Engineer: The target is bacterial small ribosomal subunit protein bS16: MVKIRLRRMGAKKRPFYRIVVADARSPRDGRFIEEVGYYNPMGSKDVKIDSEKAKKWLSTGAQPTEVVKSLFKKNGIME

The starting design, our first parent sequence, is a 77-residue minibinder: DEEEEAMKKLEEILKKLSPEELKAFEKFEDDGIEKEDIIFFLENPEAFENMMSILAGNKGAKKRRKVLKKIYKLFNQ

This is the structural model for those sequences.
Amino acid sequence: MVKIRLRRMGAKKRPFYRIVVADARSPRDGRFIEEVGYYNPMGSKDVKIDSEKAKKWLSTGAQPTEVVKSLFKKNGIME
Amino acid sequence: DEEEEAMKKLEEILKKLSPEELKAFEKFEDDGIEKEDIIFFLENPEAFENMMSILAGNKGAKKRRKVLKKIYKLFNQ
Repeated sequence: MVKIRLRRMGAKKRPFYRIVVADARSPRDGRFIEEVGYYNPMGSKDVKIDSEKAKKWLSTGAQPTEVVKSLFKKNGIME
Repeated sequence: DEEEEAMKKLEEILKKLSPEELKAFEKFEDDGIEKEDIIFFLENPEAFENMMSILAGNKGAKKRRKVLKKIYKLFNQ
């Protein structure tokens, strides 16, 4: 099963997340298939999503987690 | 130290949650958000409000949004 989820990349006191496509069985901080964006809860530009990549993976049946789904809805990727 | 104290405080709050609330909180791990990240949101109102705004637009995240708000209030009282 392929999921779209957050992957932590920032420093301990400054979380910054990649939005990644990964196999559901992969460790959350492990290998991933493709990065489709980022989420920075402290930044003025908090979200950036590559719309073409995100929509392509959704069309293949990749399942976004609920926080990623919320990001996608807020950013026009999903309804 | 300070990080250990914050983790203990969070874990005490989690013990006060109903089974349904705890299940909703535990689903943050599916999102890739760990307890250390939750503590960051609890200690930083700007990041907390950003996450709350994001979750507000998704009906499927309603329970997650509610439990995070409850934890935030208990953590900062």

How does it sit?

Analyst: All structures and binding outcomes here are computed, not measured. Binder Phe28, Ile33, Met51 and Ile54 cover a largely hydrophobic surface formed by target Leu6, Tyr17, Tyr39, Val67 and Leu71. Binder Asp31 hydrogen-bonds to target Thr65 and the backbone of Leu6, Glu66 and Val67. Binder Phe40 and Phe41 rest against the target's Pro15, Pro41 and Met42 patch, while binder Glu3 and Asp37 form salt bridges with target Lys12 and Arg8.

Engineer: Tighter or looser binding after I54M and L55Y?

Analyst: Looser, by prediction. Both new helix 4 side chains reach target Val67, but binder Asp31 and Ile33 lose their contacts with target Leu6. The added bulk may shift the binder. The parent sequence stays.

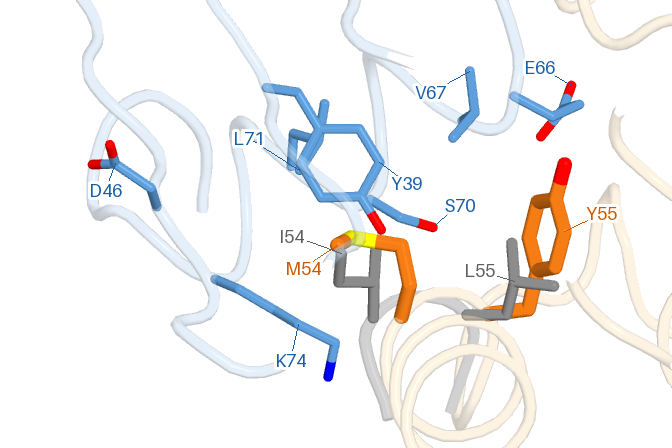
I54M and L55Y near target Tyr39, Val67 and Ser70, with old side chains gray, new ones orange and target residues blue. Each close-up shows one of several predicted models, with close polar atoms joined by dashes; the text follows the consensus of the predictions, so the two can differ.

Engineer: In the model, do E29D, F40R and N50S tighten or loosen the complex?

Analyst: Neither; the modelled binding is about the same, so they are not kept. Binder Asp29 gains a salt bridge to target Arg28 and binder Ser50 preserves the asparagine's hydrogen bonds, but binder Arg40 leaves target Met42 and puts positive charge beside Lys13. These effects may cancel.

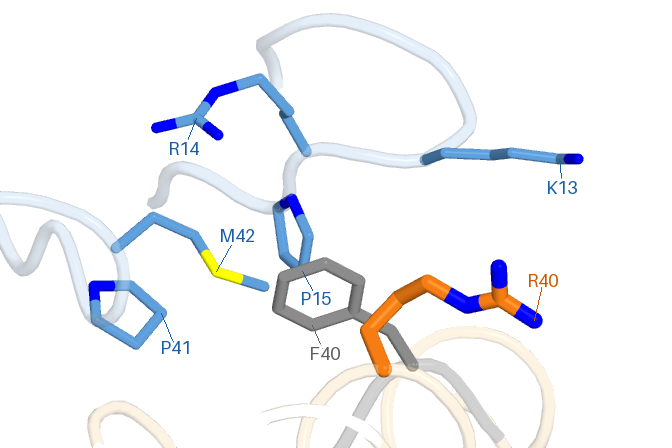
F40R near target Lys13, Pro15 and Met42.

Engineer: Would a design with D30Q, D37M and F40W bind better or worse than the parent sequence?

Analyst: About the same in the prediction, so the parent sequence stands. Binder Met37 gives up the salt bridge to target Arg8, but binder Glu34 forms one, perhaps compensating. Binder Trp40 trades target Lys13 for Pro41, and binder position 30 stays peripheral.

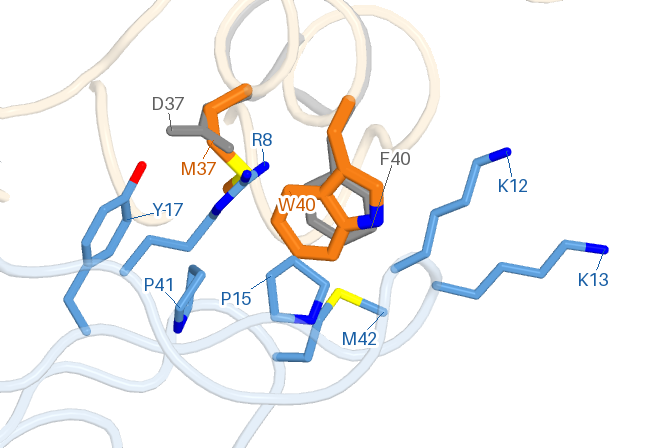
F40W and D37M near target Arg8, Pro15, Tyr17 and Pro41.

Engineer: Evaluate the effect of E3S, I33E and M51E on affinity.

Analyst: Predicted affinity falls sharply, and no reliable complex emerges. Binder Ile33 and Met51 both lie against target Val67 in the parent sequence, where burying acids is probably costly. E3S also removes the charge paired with target Lys12. None is kept.

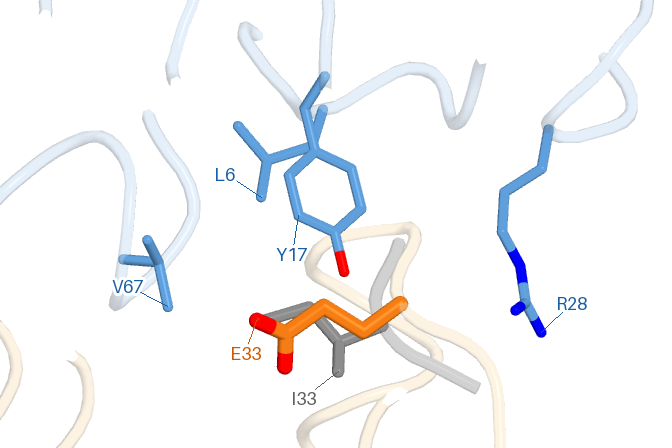
I33E with target Leu6, Tyr17 and Val67.

Engineer: If built, would a design with D30Y, D31T and L55N beat the parent sequence?

Analyst: Probably not; it is predicted to fall far short, with no dependable placement on the target. Binder positions 30 and 55 make little contact in the parent sequence, so I suspect the loss of binder Asp31's hydrogen bonds, though that substitution is not isolated.

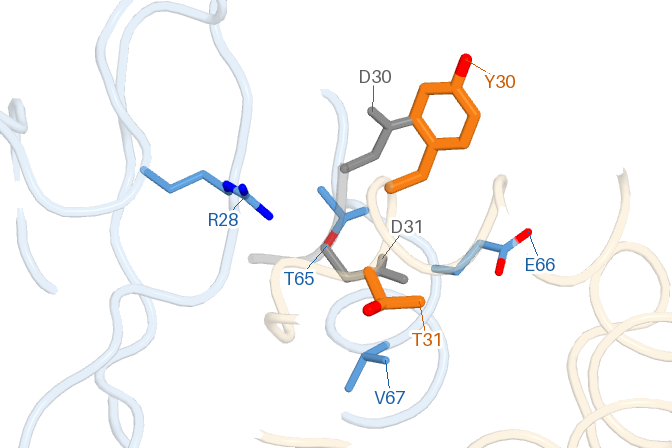
D31T and D30Y with target Thr65, Glu66 and Val67.

Engineer: Categorise I33M, E46G and G57A: affinity-enhancing, affinity-reducing or affinity-neutral.

Analyst: Affinity-enhancing in the model, and all three join the parent sequence. In helix 4, binder Ala57 adds packing against target Lys74, and alanine generally suits a helix better than glycine. Binder Met33 keeps target Leu6 but loses Tyr17 and Val67, while E46G removes only glancing contacts. Ala57 is a plausible contributor, but the credit cannot be divided.

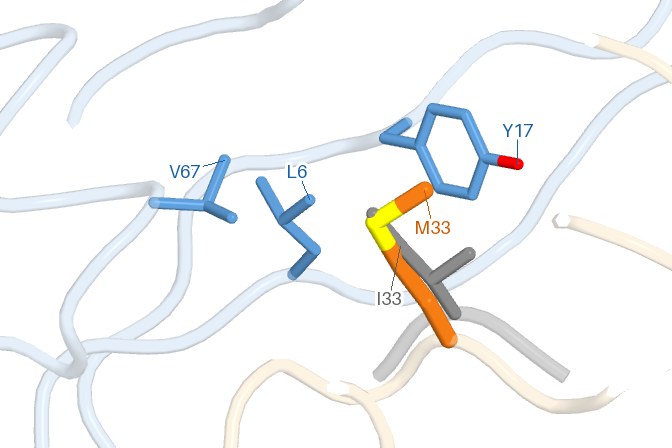
I33M near target Leu6, Tyr17 and Val67.

Engineer: Is binding tighter or looser with F41L, A57Y and G60N?

Analyst: Predicted to be looser, so they are dropped. Binder Leu41 loses the phenylalanine's contact with target Pro41. Binder Tyr57 spreads over target Lys73 and Lys74, but binder Asn58 and Ser53 lose their hydrogen bonds to those lysines, possibly through crowding. Binder Asn60 stays marginal.

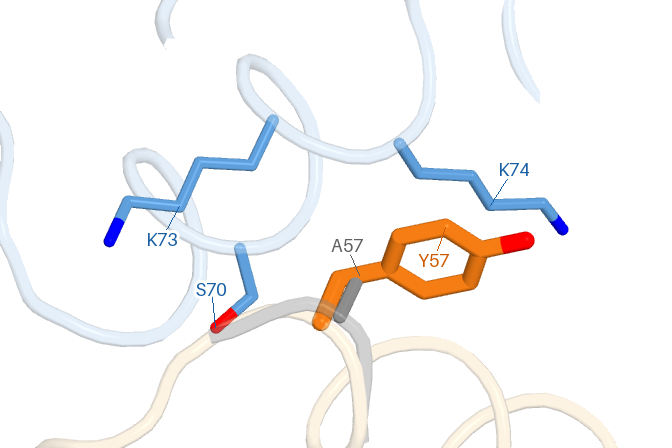
A57Y near target Ser70, Lys73 and Lys74.

Engineer: Do E34L and L55E tighten or loosen the modelled complex?

Analyst: They loosen it in the model and are discarded. Binder Leu34 still meets target Arg28, and binder Glu55 gains a hydrogen bond to target Ser70. However, binder Asp31 loses its bonds to target Leu6 and Thr65, which may outweigh that gain.

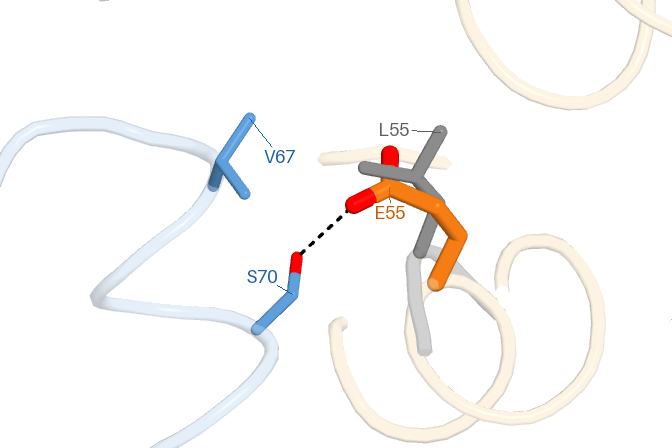
L55E near target Val67 and Ser70.

Engineer: Would G32L with A57Q bind better or worse than the parent sequence?

Analyst: Worse, by prediction, so neither stays. In the binder's loop, Leu32 replaces a backbone hydrogen bond to target Arg28 with packing against Arg5 and Arg28, and binder Asp31 loses its bond to target Leu6. Leucine may distort the loop. Binder Gln57 meets target Lys74, just as alanine does.

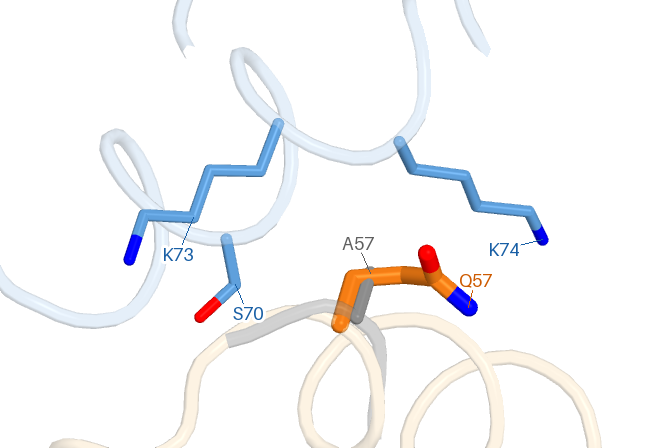
A57Q near target Ser70, Lys73 and Lys74.

Engineer: What do F28I, F40V and M51S do to affinity?

Analyst: Computed affinity drops steeply, with no trustworthy binding arrangement, so the parent sequence stays. All three shrink contacting side chains: binder Phe28 and Met51 cover target Val67, and binder Phe40 covers target Pro15, Pro41 and Met42. Lost hydrophobic packing is a likely cause, but no substitution can be singled out.

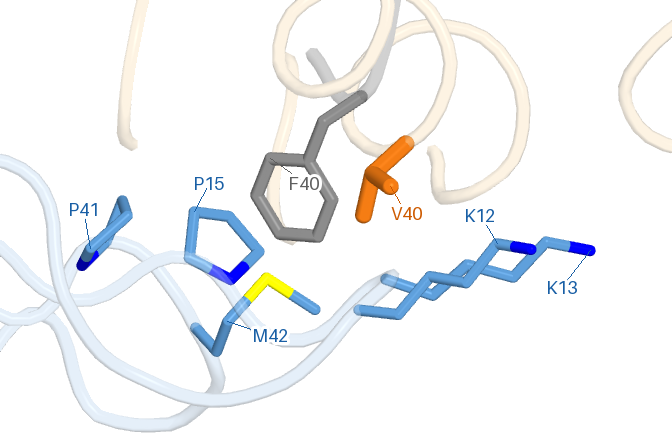
F40V with target Pro15, Pro41 and Met42.

Engineer: Assuming a design with D31M and N58Q were built, would it beat the parent sequence?

Analyst: Probably not; it is expected to bind far more weakly. Binder Met31 loses the bonds to the backbone of target Glu66 and Val67. These begin a helix, whose exposed amide groups typically welcome an aspartate. Binder Gln58 retains only the bond to target Ser70, losing Glu66 and Lys73. Either loss could matter.

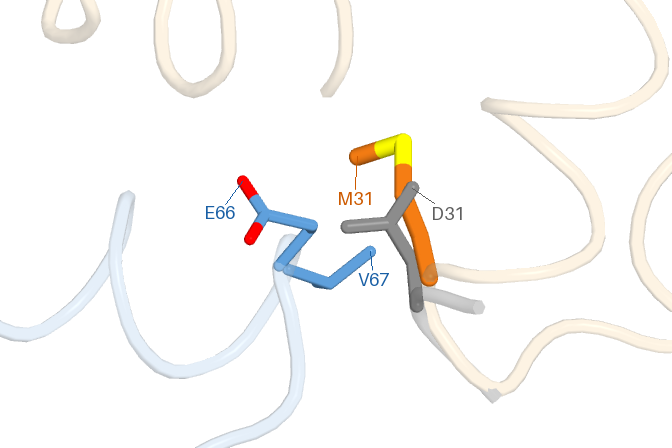
D31M near target Glu66 and Val67, with the old binder laid onto the new pose.

Engineer: Is E36D with G60K affinity-enhancing, reducing or neutral?

Analyst: Affinity-reducing in the prediction, so the pair is dropped. Binder Asp36 in helix 3 gains a salt bridge to target Arg8, and binder Lys60, like the glycine, only grazes target Glu66. The contacts do not explain the decline.

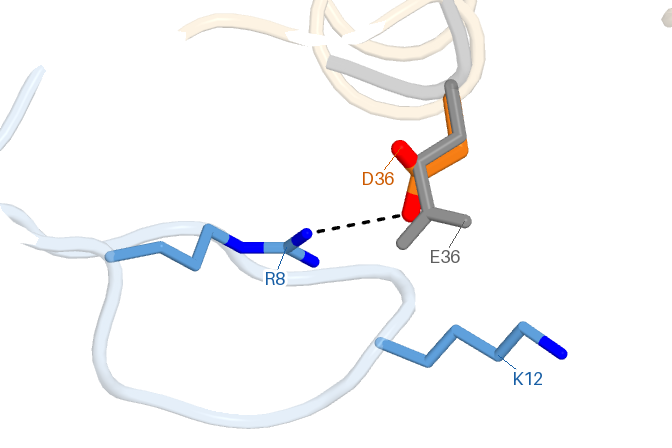
E36D near target Arg8 and Lys12.

Engineer: Tighter or looser after E3D, L55A and A57L?

Analyst: Much looser, as modelled, and none is kept. Binder Asp3 still pairs with target Lys12, and binder Leu57 still meets target Lys74. Yet binder Phe28 and Met51 both come off target Val67. Binder Leu55 hardly contacts the target, but it may support those residues in a way alanine cannot.

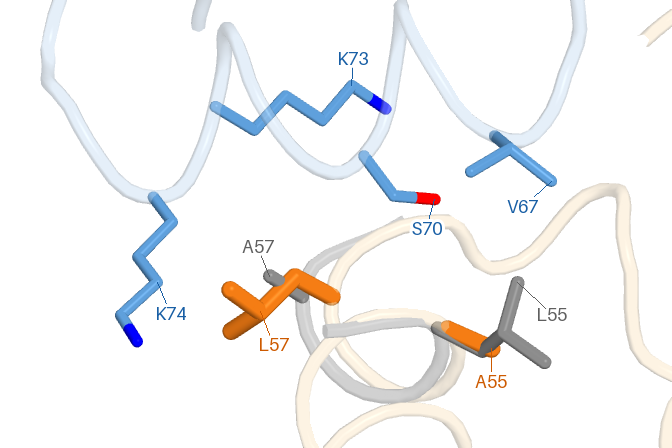
A57L and L55A near target Val67, Ser70 and Lys74.

Engineer: In the model, do E20D and F40V tighten or loosen the complex?

Analyst: They tighten the modelled complex, and both enter the parent sequence. In helix 3, binder Val40 keeps target Pro15 and Met42 and trades Pro41 for Lys13. Binder position 20 has no lasting contact either way, so valine is the likelier contributor. That also points to F28I or M51S as the trouble in the earlier design containing F40V.

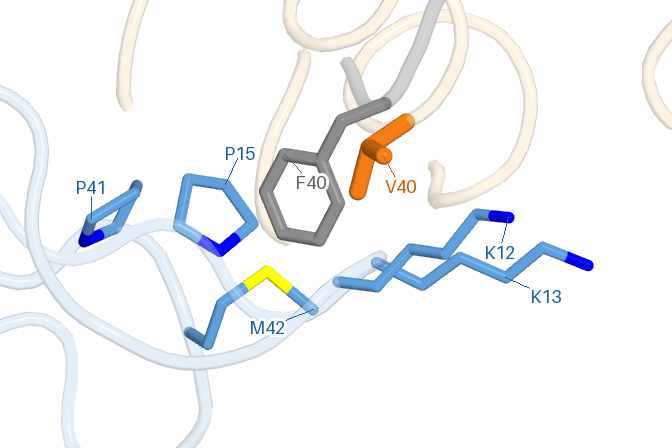
F40V near target Lys13, Pro15 and Met42.

Engineer: Would V40S with M51R bind better or worse than this parent sequence?

Analyst: Far worse, by prediction, so both are dropped. Binder Ser40 loses target Met42, and binder Arg51 only brushes target Tyr39 and Val67, where methionine packs. Binder Phe28 and Asp31 lose contacts too. Charge probably suits this hydrophobic patch poorly, consistent with the M51E design.

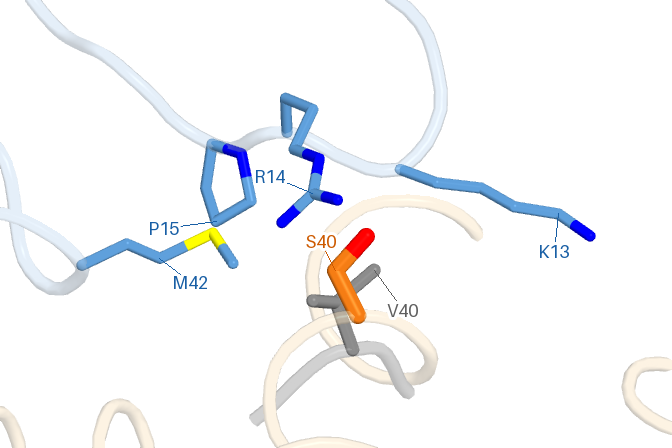
V40S near target Lys13, Pro15 and Met42.

Engineer: Evaluate V40F, E43Q and R64M for their effect on affinity.

Analyst: Predicted affinity decreases, and the parent sequence stays. In helix 5, binder Met64 still touches target Glu66 but cannot form arginine's salt bridge. Binder Phe40 regains target Pro41, and binder position 43 remains off the interface. The lost charge pair, the return to phenylalanine or both may be responsible.

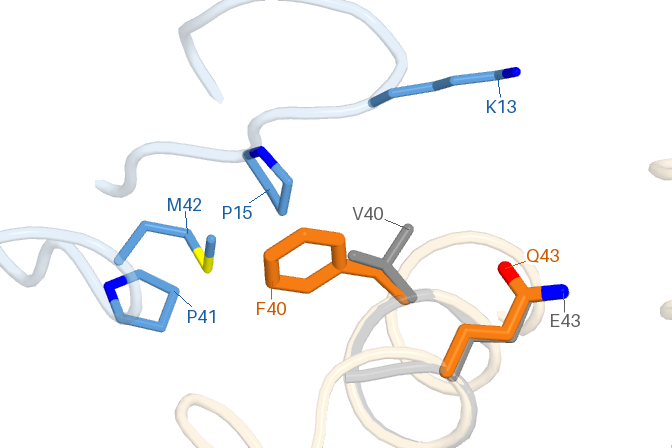
V40F and E43Q with target Lys13, Pro15, Pro41 and Met42.

Engineer: If built, would a design with G32S, F41H and N50M beat the parent sequence?

Analyst: Most likely yes, according to the prediction, and all three are kept. Binder Ser32 hydrogen-bonds to the backbone of target Leu6, although binder Asp31 and Met33 lose their contacts there. Binder His41 keeps a ring against target Pro41 and adds a hydrogen bond to Tyr39. Binder Met50 gives up asparagine's bond to that tyrosine and lies along target Tyr39, Lys45 and Asp46. The substitutions may complement one another, but none is isolated.

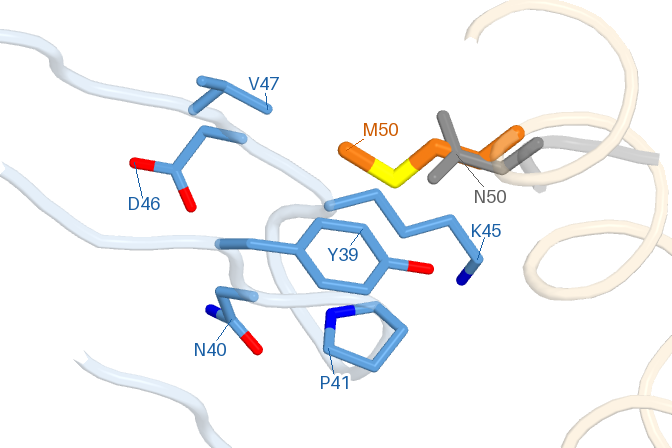
N50M near target Tyr39, Lys45 and Asp46.

Engineer: Which design is best overall?

Analyst: The one carrying E20D, G32S, I33M, F40V, F41H, E46G, N50M and G57A. Its interface is confidently modelled, and it is predicted to bind far better than the start: DEEEEAMKKLEEILKKLSPDELKAFEKFEDDSMEKEDIIVHLENPGAFEMMMSILAANKGAKKRRKVLKKIYKLFNQ

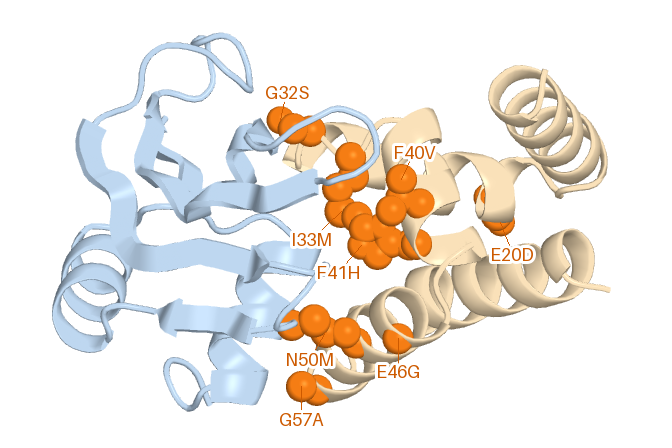
The whole final complex, with the target pale blue, the binder pale orange and side chains that differ from the start as orange spheres.

Engineer: What does this target want from a binder?

Analyst: The substitutions come in groups, so each preference is an inference. The predictions favor a hydrophobic centre, with binder Met51 and Ile54 over the target's Tyr39, Val67 and Leu71 patch, and binder Phe28 and Leu55 retained nearby. They also favor short polar anchors: binder Asp31 at target Thr65, and binder Asn58 at target Ser70 and Lys73.

Around these, they favor small side chains at binder positions 32 and 57, a compact hydrophobic one at 40, a hydrogen-bonding ring at 41 and a flexible nonpolar chain at 50. At the rim, binder Glu3, Glu34 and Asp37 pair with the target's lysines and arginines, and binder Arg64 with target Glu66.

The predictions argue against charged or polar residues at binder position 51, replacing Asp31 or Leu55, and going larger than alanine at 57. They also discourage gaining a peripheral contact at the expense of the central ones.